# Shaping a nanobody against a YceI-like protein

How do you grip a surface where flexible lysines sit among histidines, aspartates and exposed hydrophobic side chains? Each lysine offers both a charged tip and a greasy stem, and burying the tip without a partner is costly. That was the problem posed by this site on a lipid/polyisoprenoid-binding YceI-like domain-containing protein from Bacteroidota.

Target: MKKAIFLGAALSALTIVGCNNAPEADQAVTGEQQEAAATGGTAFNIDTTGSSVEWLGSKPVGQHNGLFKISEGNFSVENGSISAGSFVINTASLTDLDLKAGEGKEKLEGHLKSADFLDTDKFPTAKFEITSVAPLANDSSATHTISGNLTLKDSTKNISFPAKLTIADNNVQAQANFNIDRTLWGLYYGNDKSLGDKFIRPEVNIKLNITANKL

Starting nanobody: QVQLVESGGGLVQAGGSLRLSCAASGRTYDTDAMGWFRQAQGKEREFVATIRWVDGKTYYTNSVKGRFTISRDDATNTVYLQMNSLKPEDTAIYYCAADEYPTGKTAPREEEYDYWGQGTQVTVSS

This is the structural model for those sequences.
Amino acid sequence: MKKAIFLGAALSALTIVGCNNAPEADQAVTGEQQEAAATGGTAFNIDTTGSSVEWLGSKPVGQHNGLFKISEGNFSVENGSISAGSFVINTASLTDLDLKAGEGKEKLEGHLKSADFLDTDKFPTAKFEITSVAPLANDSSATHTISGNLTLKDSTKNISFPAKLTIADNNVQAQANFNIDRTLWGLYYGNDKSLGDKFIRPEVNIKLNITANKL
Amino acid sequence: QVQLVESGGGLVQAGGSLRLSCAASGRTYDTDAMGWFRQAQGKEREFVATIRWVDGKTYYTNSVKGRFTISRDDATNTVYLQMNSLKPEDTAIYYCAADEYPTGKTAPREEEYDYWGQGTQVTVSS
């Protein structure tokens, strides 16, 4: 433990004191690709300007966060629940939020889009496609477990994570906060603990805030 | 917020060797590319060699390939330039440089390096 500095070290805030800590969220359960859920019921289109995908990556003593834009997506609602859905991310839409323009923002964005990470010229899209949705009881922050195939670069893996779904007649909202292991999709750069403070954790925190409207 | 301190310069006969060191200190966790530039009297500063910290990839200017080797030591945040078979043309002030935020390039352009050392003189006599 380097410096428990926190200094105060009595504070439990995760923010700037991320010494040796992974992001505080449930790890998505990750497995092999599964068959996509069958579409049916009522279609809802994702509001791409009202929805967000936030990423957070970290090192032992620092972190960066930012956004991806959803370029298109939809949900199917059947029997009062989401039965299927998918969305596509434009990988070149990656932005960093914590760095200022001219003070590292463009450098980090370019590096994350490079062959060291997302390789966005070669892989311009990422996709999530629901394979199952199941109710989740006894959880104050989530209502369902969502499983789906996540395609990043040239790999597809099934991820399962808790989500809060709010389903109304003309509007669907989905919120989730979970970690993925980037190395399962081949994003290996910096994943070497011997790098010390330059070590880039394999955990990436993903926050989804998705709104969709009935067609 | 990053300080770079070079050492190892000096006077050496043609054909000889020197090893330059550049120790980095301060807030170094986002730095990645580190390298060496040199400036002979009356000339523009020129690229010599660079190393990418995270994966050790290197790049050299053509005139030093096979004679110079750049390396790093993670424990001390130090980059070395082993200079063998030195020629009078290698006489220059050698500057260590580091980026503050990675660009993803093995050999960033000179203007992409944010921190510079004070320089160390290398003089190769004929």

All structures and outcomes here were computed, not measured, so real binding may differ. Numbering runs sequentially along each chain rather than following an antibody scheme, and every swap was made in the nanobody.

## 1. T103E

T103 in CDR3 rested against target K107. Predicted binding after T103E was stronger, and the swap was kept.

E103 had no stable partner, and binder P102 stopped packing against target H111. However, binder E100 gained a backbone hydrogen bond to target K107, and binder Y29 reached target G62, so the benefit may have been indirect.

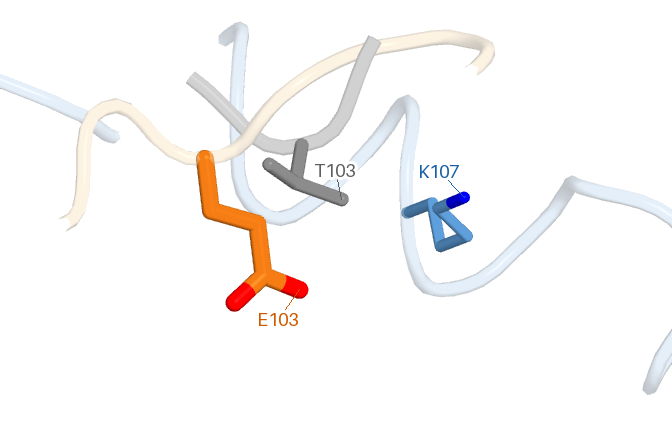
T103E, with the old side chain in gray, the new one in orange and target K107 in blue. Each close-up shows one of several predicted models, with close polar atoms joined by dashes; some don't hold up in repeat predictions, and the text doesn't count them.

## 2. P102F + E112L

These CDR3 residues made backbone hydrogen bonds, P102 to target H111 and E112 to target K107. Swapped into the best design so far, the pair impaired predicted binding and was dropped.

Both bonds survived, so the contacts did not explain the loss. Removing a negative charge near a lysine may have contributed.

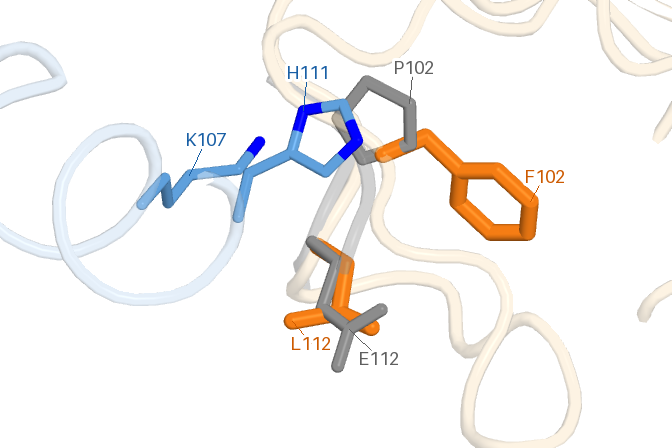
P102F + E112L beside target K107 and H111.

## 3. T28R + Y29W + R52T + E100Y

T28, Y29 and E100 made backbone hydrogen bonds to target K198, K59 and K107, respectively. Y29 also lay against target V61, G62 and D197, while R52 in CDR2 formed a salt bridge with target D116. With these swaps in place, the nanobody was predicted to bind far more loosely, and they were discarded.

No reliable binding geometry emerged. The missing salt bridge, bulkier rings or a positive charge near target K198 could each have been responsible.

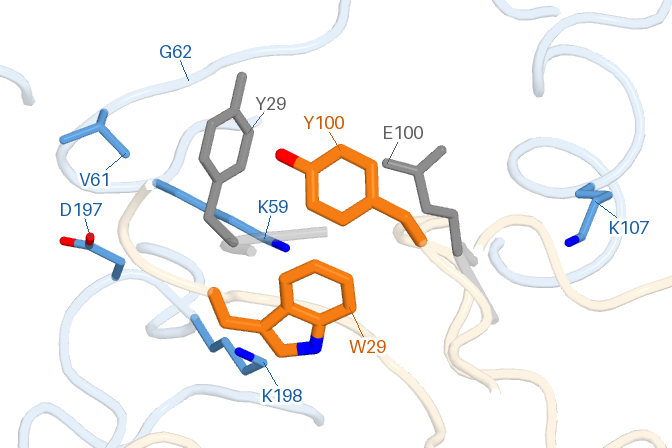
Y29W and E100Y overlaid on the earlier pose, near target K59, V61, K107 and D197.

## 4. D55N

D55 in CDR2 sat close to another negative charge, target D116. If I had to sum up the prediction for D55N in a word, it'd be worse, so D55 stayed.

N55 only grazed target Y189, and binder P102 lost its backbone hydrogen bond to target H111. That loss may have outweighed any relief from charge repulsion.

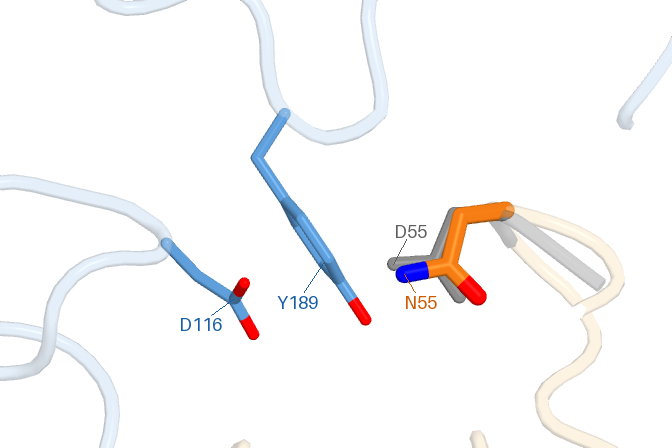
D55N with target D116 and Y189.

## 5. E100Q

E100 in CDR3 held target K107 through a backbone hydrogen bond. The E100Q variant underperformed the best design so far in the prediction and was set aside.

Q100 hardly reached that lysine. Over in CDR1, Y29 lost target G62, and D30 lost both its salt bridge to target K59 and its hydrogen bond to target H64. This small chemical change seemingly shifted how the nanobody sat.

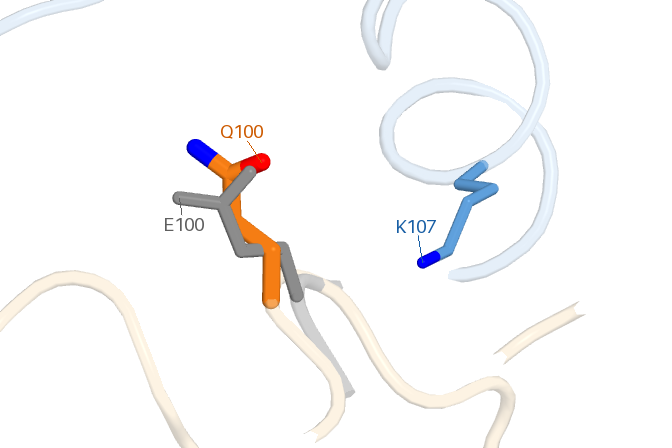
E100Q beside target K107.

## 6. T28D + D32E

In CDR1, T28 made a backbone hydrogen bond to target K198, while D32 brushed target K59, Y189 and K198. Modelled binding after T28D + D32E was weaker, and neither swap was kept.

D28 retained the backbone bond, and E32 hydrogen-bonded to target Y189. But binder Y29 lost its bond to target K59 and its contact with G62, and binder D30 let go of target H64. The new bond probably did not repay the disturbance to the loop.

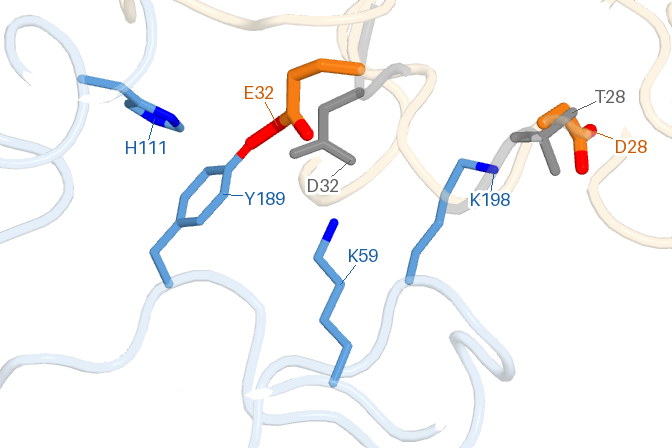
T28D + D32E among target K59, H111, Y189 and K198.

## 7. D32F + R52K

D32 lightly touched target K59, Y189 and K198, and R52 paired with target D116. Introduced together, the swaps severely impaired predicted binding and were rejected.

The variant could not be placed on the target with confidence. Lysine keeps arginine's charge but lacks its broad hydrogen-bonding head, and phenylalanine may have crowded CDR1. Either could have mattered.

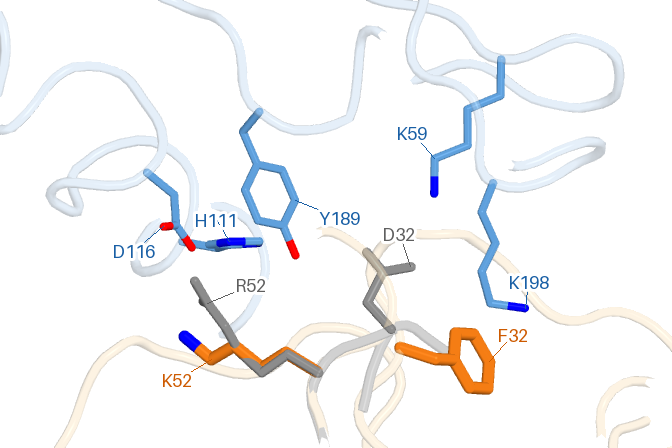
D32F + R52K superimposed on the earlier pose, with target K59, D116, Y189 and K198.

## 8. R52K + Y101Q

R52 bridged to target D116, while Y101 in CDR3 nestled among target H64, L99, G104, K107 and L108. Carrying both swaps, the nanobody was expected to bind much more loosely, so the best design so far stood.

K52 found no lasting partner, and Q101 reached only target K107 and L108. Binder E100 also lost its backbone bond to target K107. Positive charge alone apparently could not hold the salt bridge, and glutamine covered less of the patch than the ring had.

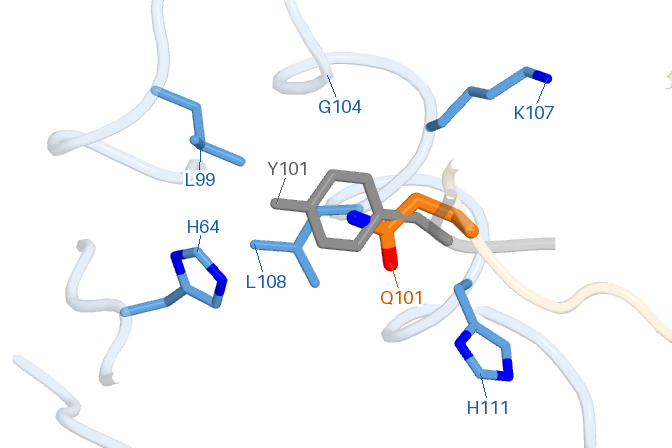
Y101Q amid target H64, L99, G104, K107 and L108.

## 9. E100N + Y101F

E100 supplied its backbone bond to target K107, and Y101 filled the patch around target L99 and L108. In a word, the computed effect was neutral, and the swaps were not carried forward.

N100 kept the bond, and F101 kept all of tyrosine's packing partners, suggesting that the ring mattered more than the hydroxyl. Since uncharged asparagine was tolerated here, lost charge alone was unlikely to explain the E100Q result.

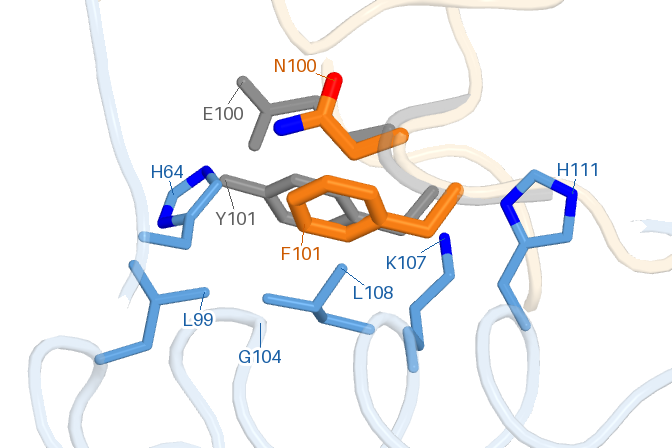
E100N + Y101F with target H64, L99, G104, K107 and L108.

## 10. T31D + V54W + Y101Q + P102N

T31 in CDR1 skimmed target K198, and V54 in CDR2 leaned on target Y189 and L195. Y101 occupied its leucine-lined patch, and P102 made a backbone bond to target H111. This variant fell far short of the best design so far in predicted binding and was dropped.

Its position on the target was too uncertain to read contacts from. Losing the ring at 101 was again a suspect, though tryptophan might also have been too large at 54.

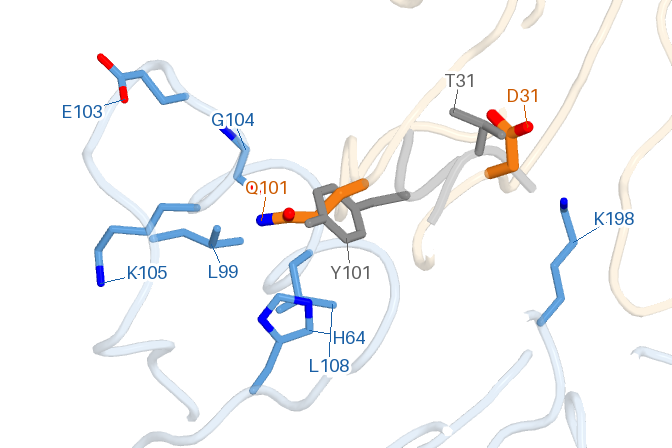
Y101Q and T31D laid over the earlier pose, near target H64, L99, L108 and K198.

## 11. T31V + P102F

T31 made only glancing contact with target K198, while P102 had its backbone bond to target H111. Computed binding after T31V + P102F was stronger, making this the best design so far.

V31 gained a backbone hydrogen bond to target K198, and F102 preserved the one to H111. Binder E103 settled against target S114, binder D55 no longer sat close to target D116, and binder V54 lost target L195. Valine may have seated the CDR1 backbone better, although neither swap was tested alone.

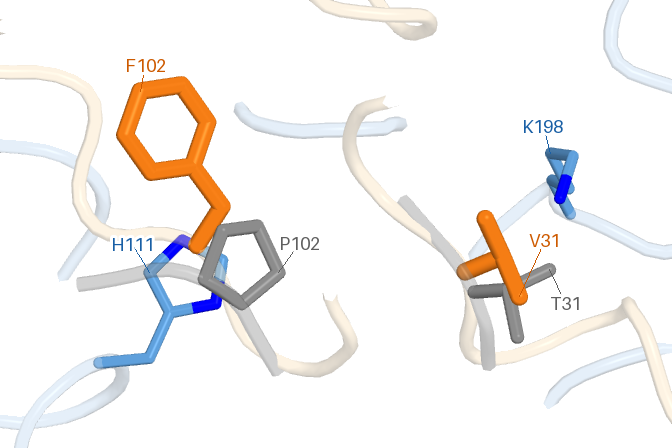
T31V + P102F beside target H111 and K198.

## 12. A107P + E112L

Binder A107 in CDR3 had no consistent target contact, whereas E112 made a backbone bond to target K107. Added to the best design so far, these swaps weakened modelled binding and were left out.

P107 found no partner either, and L112 kept the bond. Binder V54 and Y101 regained target L195 and H64, respectively, but binder D32 lost a hydrogen bond to target Y189, and binder E103 left target S114. Both variants containing E112L had fared worse, hinting that the acid helped near the lysine.

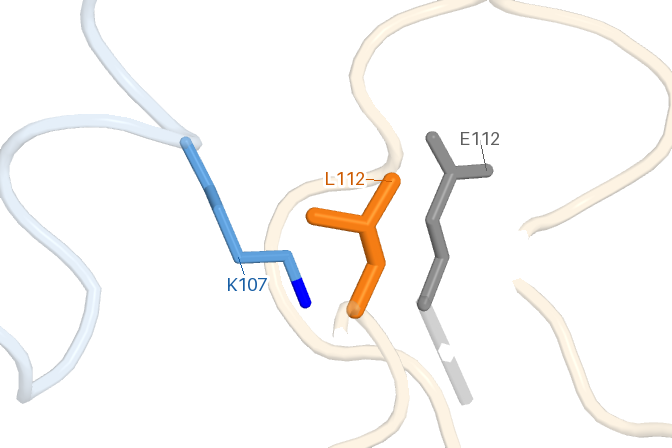
E112L next to target K107.

## 13. W53Y + D114Y

W53 in CDR2 lay against target K198, and D114 in CDR3 formed a salt bridge with target K107. Once both became tyrosine, the nanobody was predicted to bind far more loosely, and the originals stayed.

Each tyrosine still packed against the corresponding lysine. The lost salt bridge was a plausible cause, but so was the smaller ring at 53.

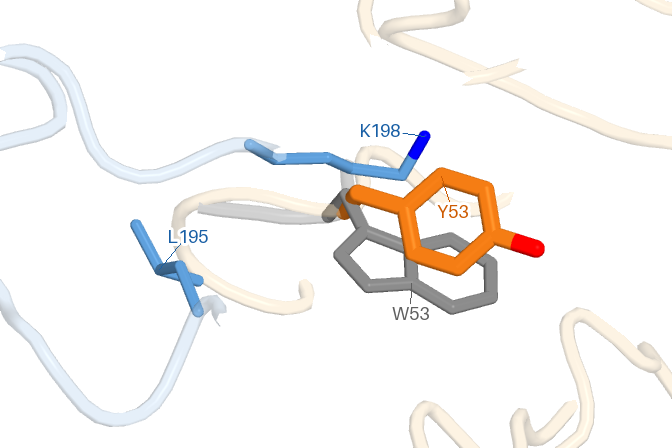
W53Y with target L195 and K198.

## 14. D99Y + A107P + P108Y + E111D

Of these CDR3 residues, only D99 steadily engaged the target, through a salt bridge to K107. My one-word summary of the prediction would be better, and all four swaps were kept.

Y99 packed against target K107, while binder P107, Y108 and D111 made no persistent contact. With binder D114 still pairing with the lysine's charge, a ring may have usefully covered its stem. The other swaps could equally have helped by shaping the loop.

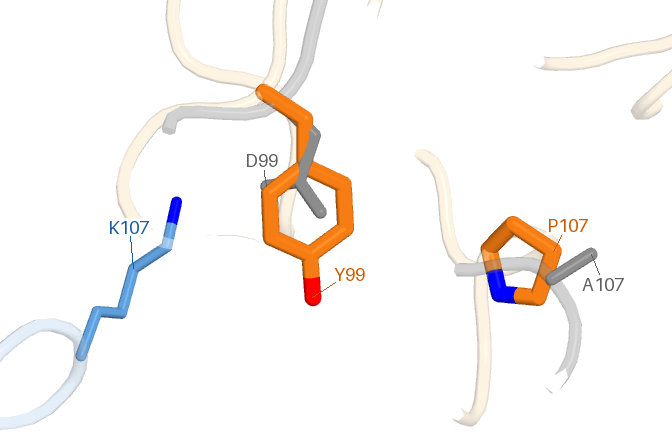
D99Y and A107P near target K107.

## What this target wants

Variant 14 was the best overall, with far better predicted binding than the start and a confidently modelled interface. It carried T31V + D99Y + P102F + T103E + A107P + P108Y + E111D.

Final nanobody: QVQLVESGGGLVQAGGSLRLSCAASGRTYDVDAMGWFRQAQGKEREFVATIRWVDGKTYYTNSVKGRFTISRDDATNTVYLQMNSLKPEDTAIYYCAAYEYFEGKTPYREDEYDYWGQGTQVTVSS

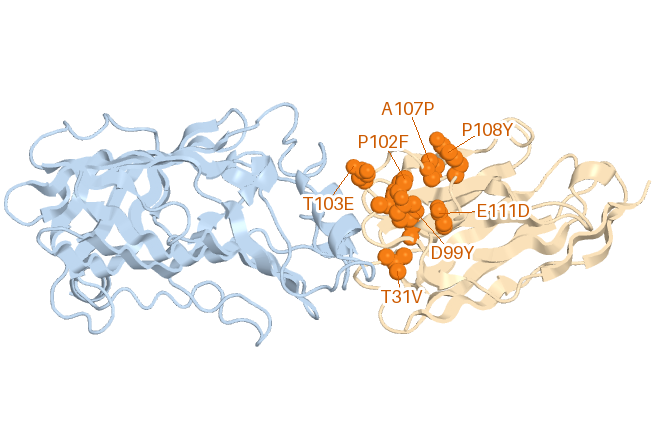
The final complex, with the target in pale blue, the nanobody in pale orange and side chains changed from the start as orange spheres.

The predictions favored surrounding target K107 with mixed chemistry from CDR3: an acid at 114, tyrosine at 99, and backbone hydrogen bonds from E100 and E112. Nearby, they favored an aromatic ring at binder 101 against target L99 and L108, and glutamate at binder 103, which ended up beside target H111 and S114. Either proline or phenylalanine at binder 102 supported the backbone bond to that histidine.

In CDR2, the preferred arrangement had R52 paired with target D116, W53 against target K198 and a compact V54 on target Y189. In CDR1, it had T28 and V31 making backbone bonds to target K198, Y29 and D30 gripping the region around target K59, and D32 hydrogen-bonding to target Y189.

The predictions argued against D55N and E100Q, mild as those swaps look. They also disfavored variants that replaced binder T28, D32 or R52, removed the ring at 101, put leucine at 112, or changed W53 and D114 together, though that evidence came only from combined swaps.